Researcher: The target is a ModE family transcriptional regulator from the TACK group of archaea: MSKSRVSPEALRIAFKIWLEFEGRPVLGEGGYRLLEKIDELGSIMDASKSLGISYRKAMAYLRKMEERLGGAVVETRRGGPGGGGQAHLTPLARMLMKRYSSALRTIEKALASVEAS

The starting binder is a nanobody, numbered sequentially rather than by an antibody scheme: QVQLQESGGGLVQAGGSLRLSCAASGNISDFNWAGWYRQAPGKERELVASIFSSDVTAYADSVKGRFTISRDNAKNTVYLQMNSLKPEDTAVYYCAAQLVDFGDGGSPVSNRELYWGQGTQVTVSS

Structure prediction before any mutation:
Amino acid sequence: MSKSRVSPEALRIAFKIWLEFEGRPVLGEGGYRLLEKIDELGSIMDASKSLGISYRKAMAYLRKMEERLGGAVVETRRGGPGGGGQAHLTPLARMLMKRYSSALRTIEKALASVEAS
Amino acid sequence: QVQLQESGGGLVQAGGSLRLSCAASGNISDFNWAGWYRQAPGKERELVASIFSSDVTAYADSVKGRFTISRDNAKNTVYLQMNSLKPEDTAVYYCAAQLVDFGDGGSPVSNRELYWGQGTQVTVSS
């Protein structure tokens, strides 16, 4: 049969990471991006639109995260007379994001080293 | 639904430069990885440059120092700046990307194939 078409130059190493609390997943790439956009835009609705997911999906993601953590990750305040609220990340959310992003960057650097050789 | 659109290929003399662009369109979330592959006639497709979500980059040895991958997050666009082009860089160049996965909150792993562009021809004459 013909020689294998698979060579090291044709391979990509892919990965995923997530944080766990008490054996349950609490933050993966989707959750991280959602929190990041909420922090940037100050609005869960605007964050969900920016990410191409429904508001209902974003809220469900946040509720599941908070349930597993036993604490809030986002706090909301009612807006002014024009409606709309403000959303802010809690200190718990910021700690989770810092832990996640630090681990992610470390792994990405390691993979870049492997792909380069 | 999601489409990647390459541009910027063409014919260039050895030693010249080209800049490829890859724009994502449609119902888009952010990418967590993007890269450029190339395939010369009679050869397998090879990965030449990668950019990860935290802007870490990696390059194949054959292009290191000559090619630079970058991105513009506001436009969901990835670029490949190709300098000091050589005839052996002649190939069809393909953009590929992996988008952020918003599966359910309890599903940390999924198998996802890359999104691919249709390819753009780069021809380097001697």
């Amino acid at each position: 049969m013909s020689k294998s078409r698979v060579s090291p130059e044709a391979l990509r190493i892919a990965f995923k990471i997530w944080l766990e609390f008490e054996g349950r997943p609490v933050l993966g790439e989707g959750g991280y991006r959602l929190l990041e956009k909420i922090d940037e835009l100050g609005s869960i609705m605007d964050a969900s639109k920016s990410l191409g997911i429904s508001y209902r999906k974003a809220m469900a993601y946040l509720r599941k995260m908070e349930e597993r953590l036993g604490g809030a990750v986002v706090e909301t305040r009612r807006g002014g007379p024009g409606g709309g609220g403000q959303a802010h990340l809690t200190p718990l959310a910021r700690m989770l994001m810092k832990r996640y992003s630090s681990a992610l960057r470390t792994i990405e650097k390691a993979l870049a080293s492997v792909e380069a050789s | 639904q999601v489409q990647l659109q390459e541009s910027g290929g063409g014919l260039v003399q050895a030693g010249g430069s080209l800049r490829l662009s890859c724009a994502a369109s449609g119902n888009i979330s952010d990418f967590n990885w993007a890269g450029w592959y190339r395939q010369a006639p009679g050869k397998e497709r090879e990965l030449v440059a990668s950019i990860f979500s935290s802007d870490v980059t990696a390059y194949a040895d054959s292009v290191k120092g000559r090619f630079t991958i970058s991105r513009d997050n506001a436009k969901n666009t990835v670029y490949l700046q190709m300098n000091s082009l050589k005839p052996e860089d002649t190939a069809v160049y393909y953009c590929a990307a992996q988008l952020v996965d918003f599966g359910d909150g309890g599903s940390p792993v999924s198998n996802r194939e890359l999104y691919w562009g249709q390819g753009t021809q780069v021809t380097v004459s001697s």

Where does it sit?

Modeller: All the structures and binding effects here are predicted by computer, not measured in a laboratory. CDR2 lies against a target helix around R105, E108 and A112. CDR3 reaches the target's K16, W18 and a helical stretch containing E29 and R33, which CDR1 also contacts. The framework meets the target near E9. Each design is compared with the reference, meaning the best so far, initially this nanobody.

Researcher: Does S53M, in CDR2, lose predicted affinity?

Modeller: No, it gains affinity and becomes the reference. The serine hydrogen-bonds to the target's E108. Methionine holds E108 through its backbone while its longer side chain reaches the target's Y32, R33 and L104. It probably helps by covering nonpolar surface that serine cannot reach.

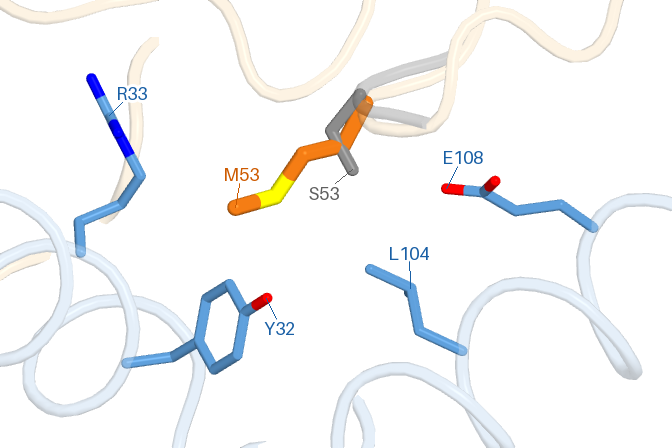
S53M with target residues Y32, R33, L104 and E108; in all close-ups the old side chain is gray, the new one orange and target residues blue. In every panel, a dashed line is a polar contact in that particular model; the text counts only contacts that most of the models share.

Researcher: Does V56P, also in CDR2, show enhanced affinity?

Modeller: No, predicted affinity is greatly diminished. Valine rests against the target's R105, E108 and K109, whereas the proline design has no reliable bound arrangement. Proline restricts the backbone and removes its amide hydrogen, which may distort CDR2.

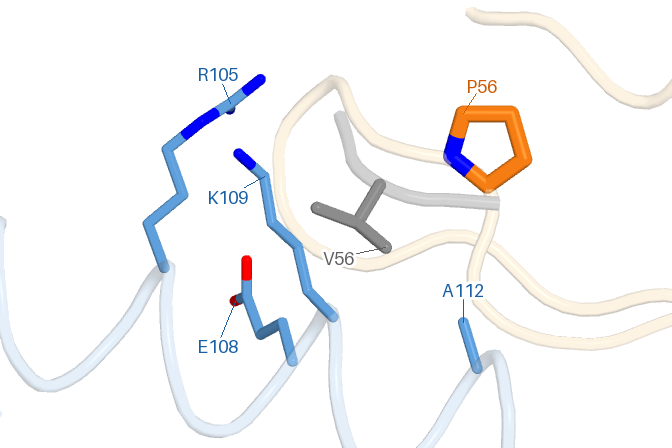
V56P laid onto the earlier design's pose, with target residues R105, E108, K109 and A112.

Researcher: Suppose someone swaps in V100N, in CDR3. Is that an upgrade?

Modeller: No, a predicted downgrade. Valine lies against the target's E29 and R33, and asparagine keeps only R33. The binder's D30 gains a salt bridge to the target's K37 but also comes near the like-charged E36. A small nonpolar group may fit this spot better than an amide.

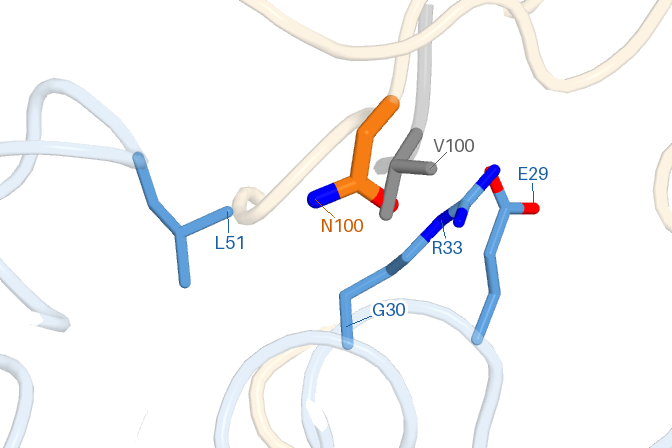
V100N with target residues E29, G30, R33 and L51.

Researcher: Is G106P+S107R, further along CDR3, a stronger or weaker binder?

Modeller: Much stronger in the prediction, and it is the new reference. Glycine only grazes the target's W18 and P25, while proline settles against W18. R107 brushes the target's K16, where serine has no lasting contact. The backbones of the binder's G103 and G105 now hydrogen-bond to K16, and its D104 meets the target's Y61. Proline may brace the loop in a useful shape, but neither mutation can be credited alone.

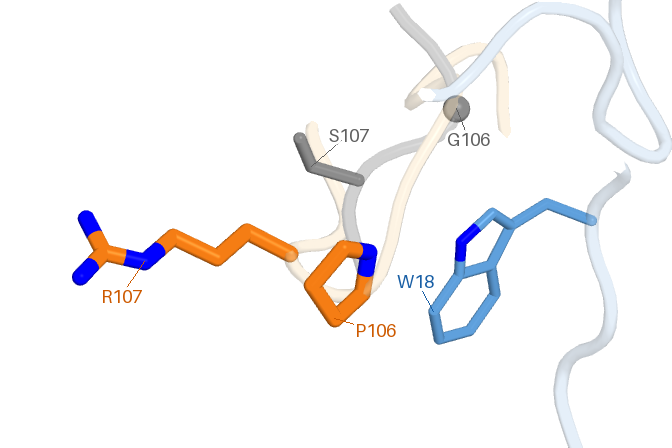
G106P+S107R with target residue W18, the old binder laid onto the new pose.

Researcher: Does D30L+F52W, spanning CDR1 and CDR2, lose affinity?

Modeller: No, predicted affinity is preserved, and the reference stays. Leucine gives up the aspartate's salt bridge to the target's R33 and leans on its L51. Tryptophan keeps the phenylalanine's contacts with the target's F15, E108 and L111, adding A112 and E115. A loss and a gain may cancel, or both may matter little.

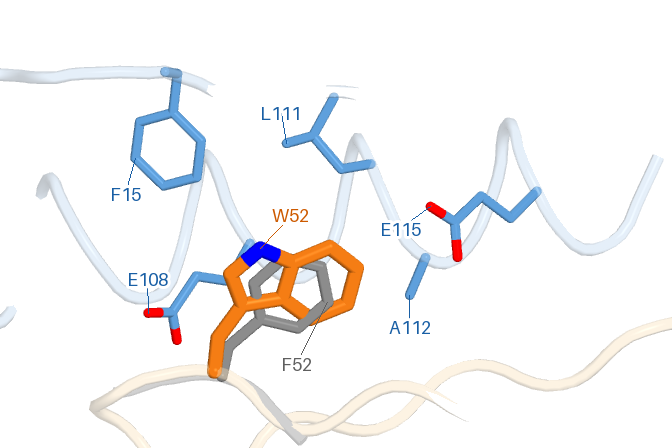
F52W with target residues F15, E108, L111, A112 and E115.

Researcher: Does D30Y+G105S+L114H improve on the reference?

Modeller: No, expected affinity falls sharply. Tyrosine trades the salt bridge with the target's R33 for contact with its S50 and L51. In CDR3, S105 loses the backbone bond to the target's K16, and H114 loses leucine's contact with the target's R12. With several anchors gone together, the blame cannot be divided.

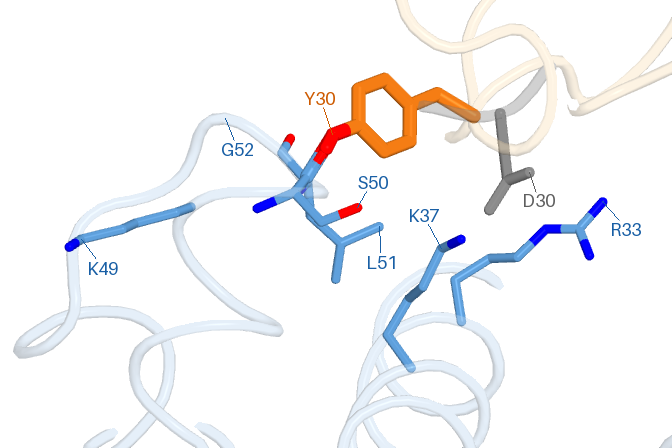
D30Y with target residues R33, K37, K49, S50, L51 and G52.

Researcher: Would F31V+S50N+S54L be an upgrade?

Modeller: Yes, a predicted upgrade, and it becomes the reference. Binder positions 31 and 50 remain marginal, near the target's R33 and E115 respectively. In CDR2, leucine gives up serine's side-chain hydrogen bond to the target's E108 but keeps the backbone bond, and it nestles among the target's S101, L104, R105 and E108. That extra burial is a plausible cause, though no design isolates it.

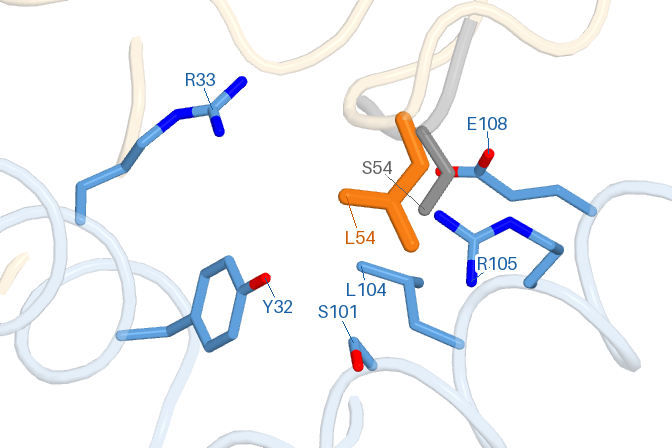
S54L with target residues Y32, R33, S101, L104, R105 and E108.

Researcher: Is D30K+N32D+D101R stronger or weaker?

Modeller: Far weaker, by prediction. In CDR1, K30 loses the salt bridge to the target's R33, and D32 puts a negative charge beside the target's E29, where asparagine makes a hydrogen bond. In CDR3, D101 pairs with the target's K16 and bonds through its backbone to the target's E29 and G30; arginine holds none of these. The loop's other bonds to K16 also vanish. Each new charge matches that of a former partner, so repulsion is a likely explanation.

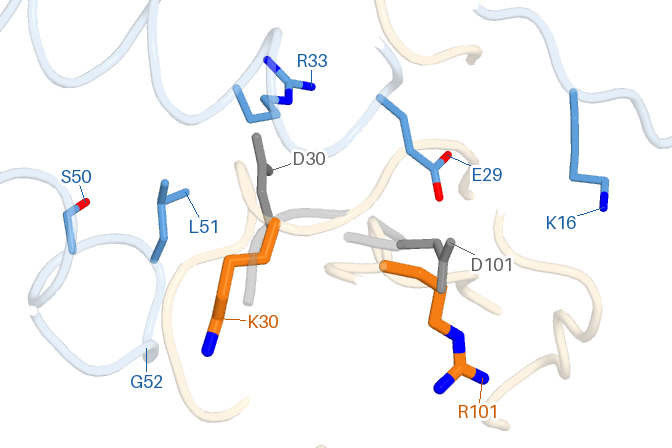
D101R and D30K with target residues K16, E29, R33, S50, L51 and G52.

Researcher: Does S29R, in CDR1, cost affinity?

Modeller: Yes, predicted affinity is lost. The serine only skims the target's L51, while arginine brings a positive charge near the target's K37. That repulsion seems to outweigh a new hydrogen bond between the binder's N50 and the target's E115.

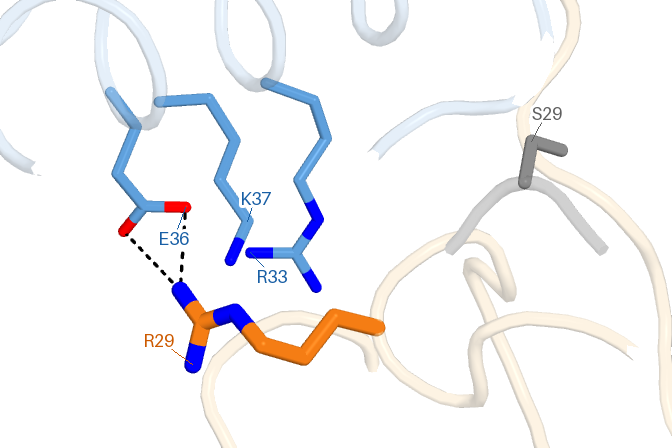
S29R with target residues R33, E36 and K37, the old binder laid onto the new pose.

Researcher: Does M53D+P106G show enhanced affinity?

Modeller: No, it is predicted to be much diminished. Aspartate forms a salt bridge with the target's R33 and still touches L104, but loses methionine's contact with E29. Glycine gives up the target's W18 for a backbone bond to Y61, and the binder's G103 and G105 release the target's K16. This fits the idea that proline braces CDR3, although a charge at position 53 could also be costly.

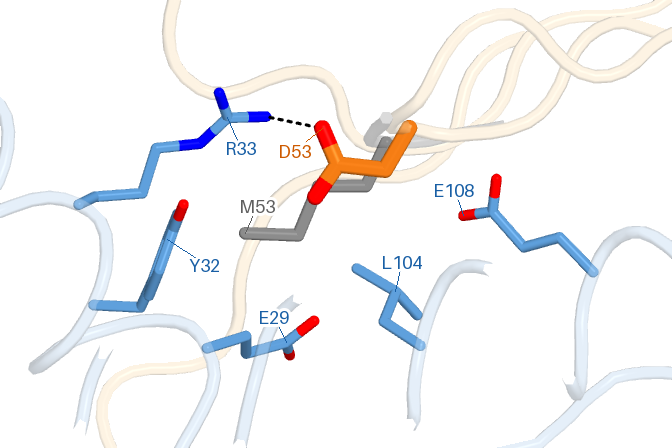
M53D with target residues E29, Y32, R33, L104 and E108.

Researcher: Suppose L54Y+G105V goes in. Is that an upgrade?

Modeller: No, a large predicted downgrade, with no dependable placement on the target. In the reference, L54 fits against the target helix around L104, and G105 bonds to the target's K16. Tyrosine may be too bulky, or branched valine may disrupt the CDR3 turn, but there are no trustworthy contacts to settle it.

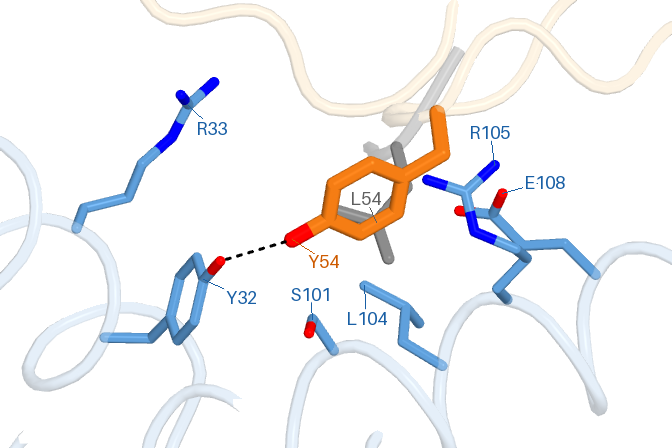
L54Y with target residues Y32, R33, S101, L104, R105 and E108.

Researcher: Is G105S alone stronger or weaker than the reference?

Modeller: Predicted to be far weaker. Serine loses glycine's backbone bond to the target's K16 and sits loosely near Y61, K64 and R68. The binder's G103 also releases K16, and its P106 slides from the target's W18 to P25. Glycine permits backbone angles that other residues resist, and this turn probably needs them. That could also account for the earlier losses involving position 105.

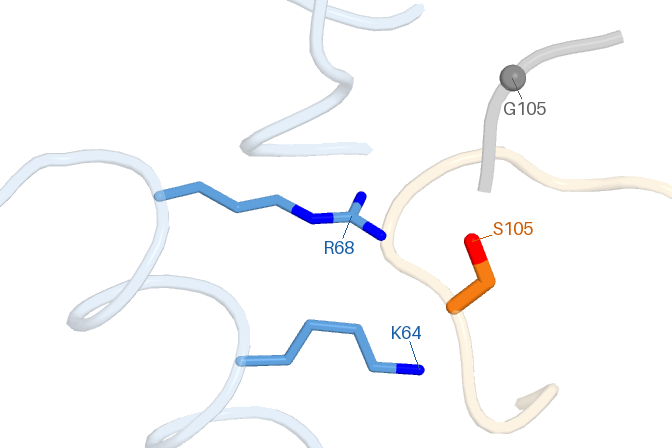
G105S with target residues K64 and R68, the old binder laid onto the new pose.

Researcher: Does I28T, in CDR1, lose affinity?

Modeller: No, computed affinity is about the same, so the reference is unchanged. Isoleucine makes glancing contact with the target's L51 and G52, and threonine does likewise with the target's S50. This position appears too peripheral for the swap to matter.

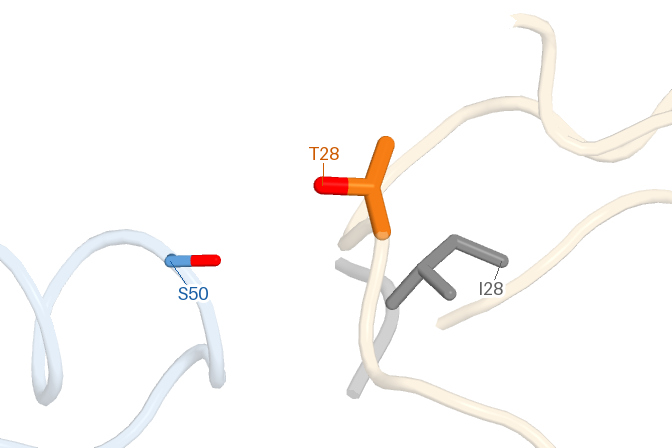
I28T with target residue S50.

Researcher: Does V100H enhance affinity?

Modeller: No, the prediction drops steeply. Histidine touches the target's E29 just as valine does, but the binder's D30 loses its salt bridge to the target's R33. The contacts do not fully explain so large a fall. Taken with V100N, it suggests that this spot prefers a compact nonpolar side chain.

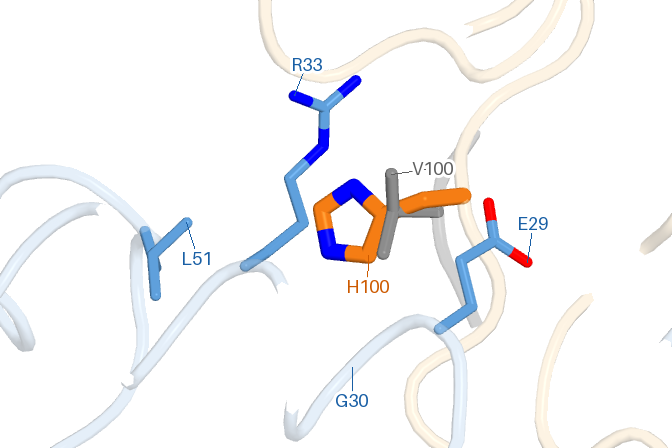
V100H with target residues E29, G30, R33 and L51.

Researcher: Would swapping in I28S+F52Y+P106R be an upgrade?

Modeller: No, a major predicted downgrade. S28 stays peripheral. Y52 keeps the ring contacts and adds a hydrogen bond to the target's E115. R106 touches the target's W18 and P25, forms a salt bridge with E20 and bonds to the backbone of G23. However, the binder's G103 loses its bond to the target's K16, and M53 its backbone bond to the target's R33. Loop shape may matter more than added polar contacts, though the cause is not isolated.

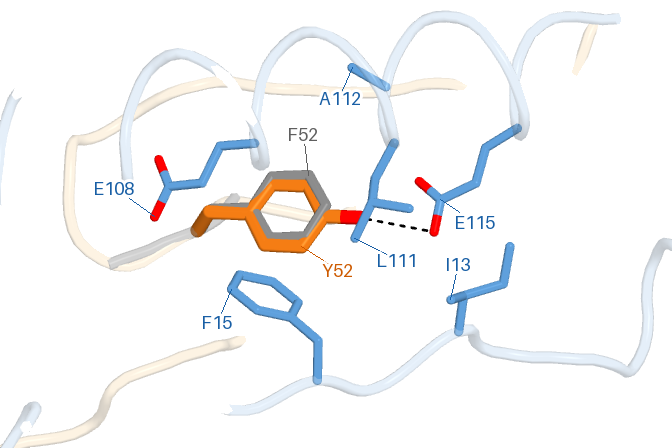
F52Y with target residues I13, F15, E108, L111, A112 and E115.

Researcher: Is F52S+D101E a stronger or weaker binder?

Modeller: Much weaker, as modelled. Serine hydrogen-bonds to the target's E108 but leaves F15 and L111 without their aromatic partner. Glutamate keeps the salt bridge to the target's K16, yet loses the backbone bond to its G30 and sits near the like-charged E29. The framework's E46 and L47 also let go of the target's E9. Either the missing ring or the longer acid could be responsible.

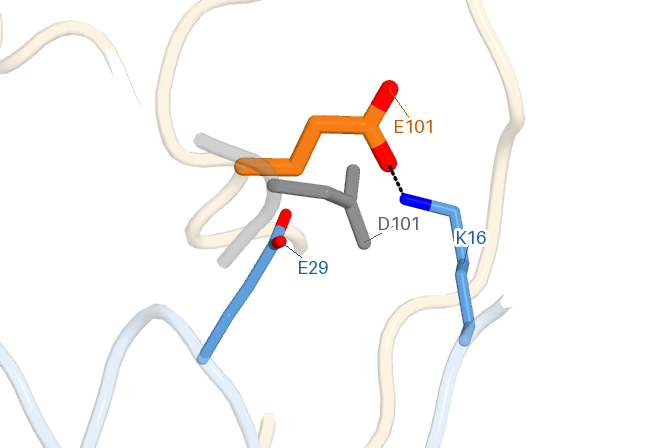
D101E with target residues K16 and E29.

Researcher: Does F52S+Y59E+L99F lose affinity?

Modeller: Yes, a great deal of predicted affinity, and its position on the target becomes uncertain. In the reference, Y59 in CDR2 and L99 in CDR3 have only slight contact with the target's A116 and E29 respectively. Removing F52 is the shared suspect with the previous design, but the other mutations might disturb the nanobody's own structure.

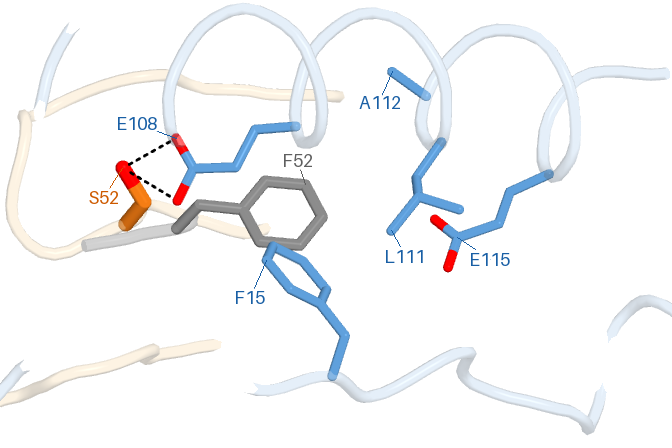
F52S with target residues F15, E108, L111, A112 and E115.

Researcher: Does D30N+D101W+G103T show enhanced affinity?

Modeller: No, it is expected to be greatly diminished. Asparagine replaces the salt bridge to the target's R33 with a hydrogen bond to the backbone of its L51. Tryptophan loses D101's salt bridge and backbone bonds, only brushing the target's E29, and T103 loses the bond to the target's K16. The weakened hold on K16 is a likely contributor.

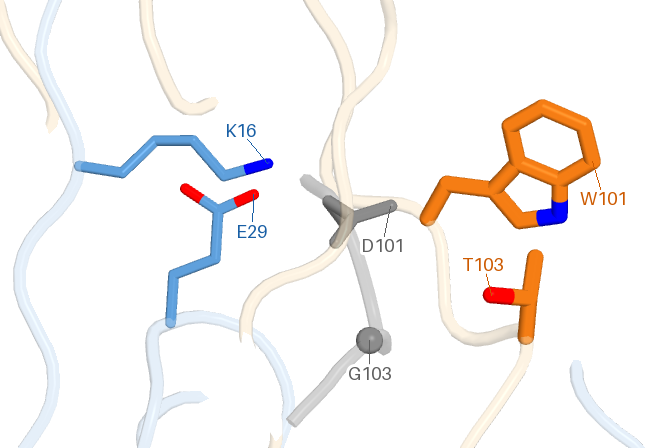
D101W and G103T with target residues K16 and E29.

Researcher: Which design is best overall?

Modeller: The one carrying F31V+S50N+S53M+S54L+G106P+S107R, predicted to bind far better than the start, with a confidently modelled interface: QVQLQESGGGLVQAGGSLRLSCAASGNISDVNWAGWYRQAPGKERELVANIFMLDVTAYADSVKGRFTISRDNAKNTVYLQMNSLKPEDTAVYYCAAQLVDFGDGPRPVSNRELYWGQGTQVTVSS

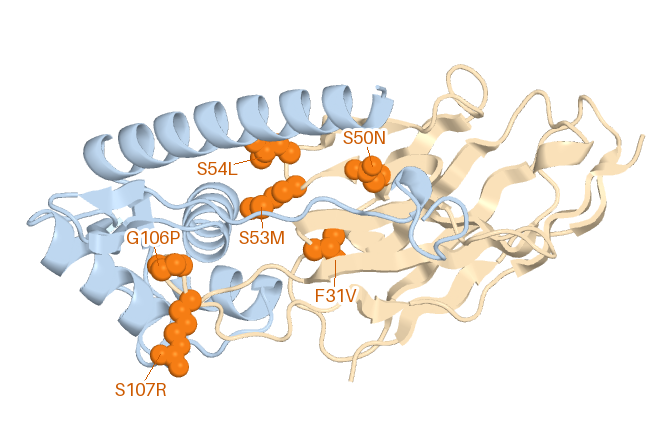
The whole final complex, with the target pale blue, the binder pale orange and side chains that differ from the start as orange spheres.

Researcher: So what does this target want from a binder?

Modeller: The predictions favor a nonpolar CDR2 face: an aromatic ring at 52 against the target's F15 and L111, methionine at 53 and leucine at 54 around its L104, and valine at 56. In CDR3 they favor compact valine at 100, aspartate at 101, and glycines at 103 and 105 whose backbones hold the target's K16, followed by proline against its W18. The binder's D104 pairs with the target's K64 and R68, while its N32 and R112 meet the target's E29, and its D30 meets R33. Support is most direct at binder positions 53, 56, 100 and 105, where mutations appear singly.

The predictions disfavor proline at 56, asparagine or histidine at 100, any side chain tried at 105, and like charges facing the target's K16, E29 or K37. New salt bridges do not appear to compensate for unsettling the CDR3 loop.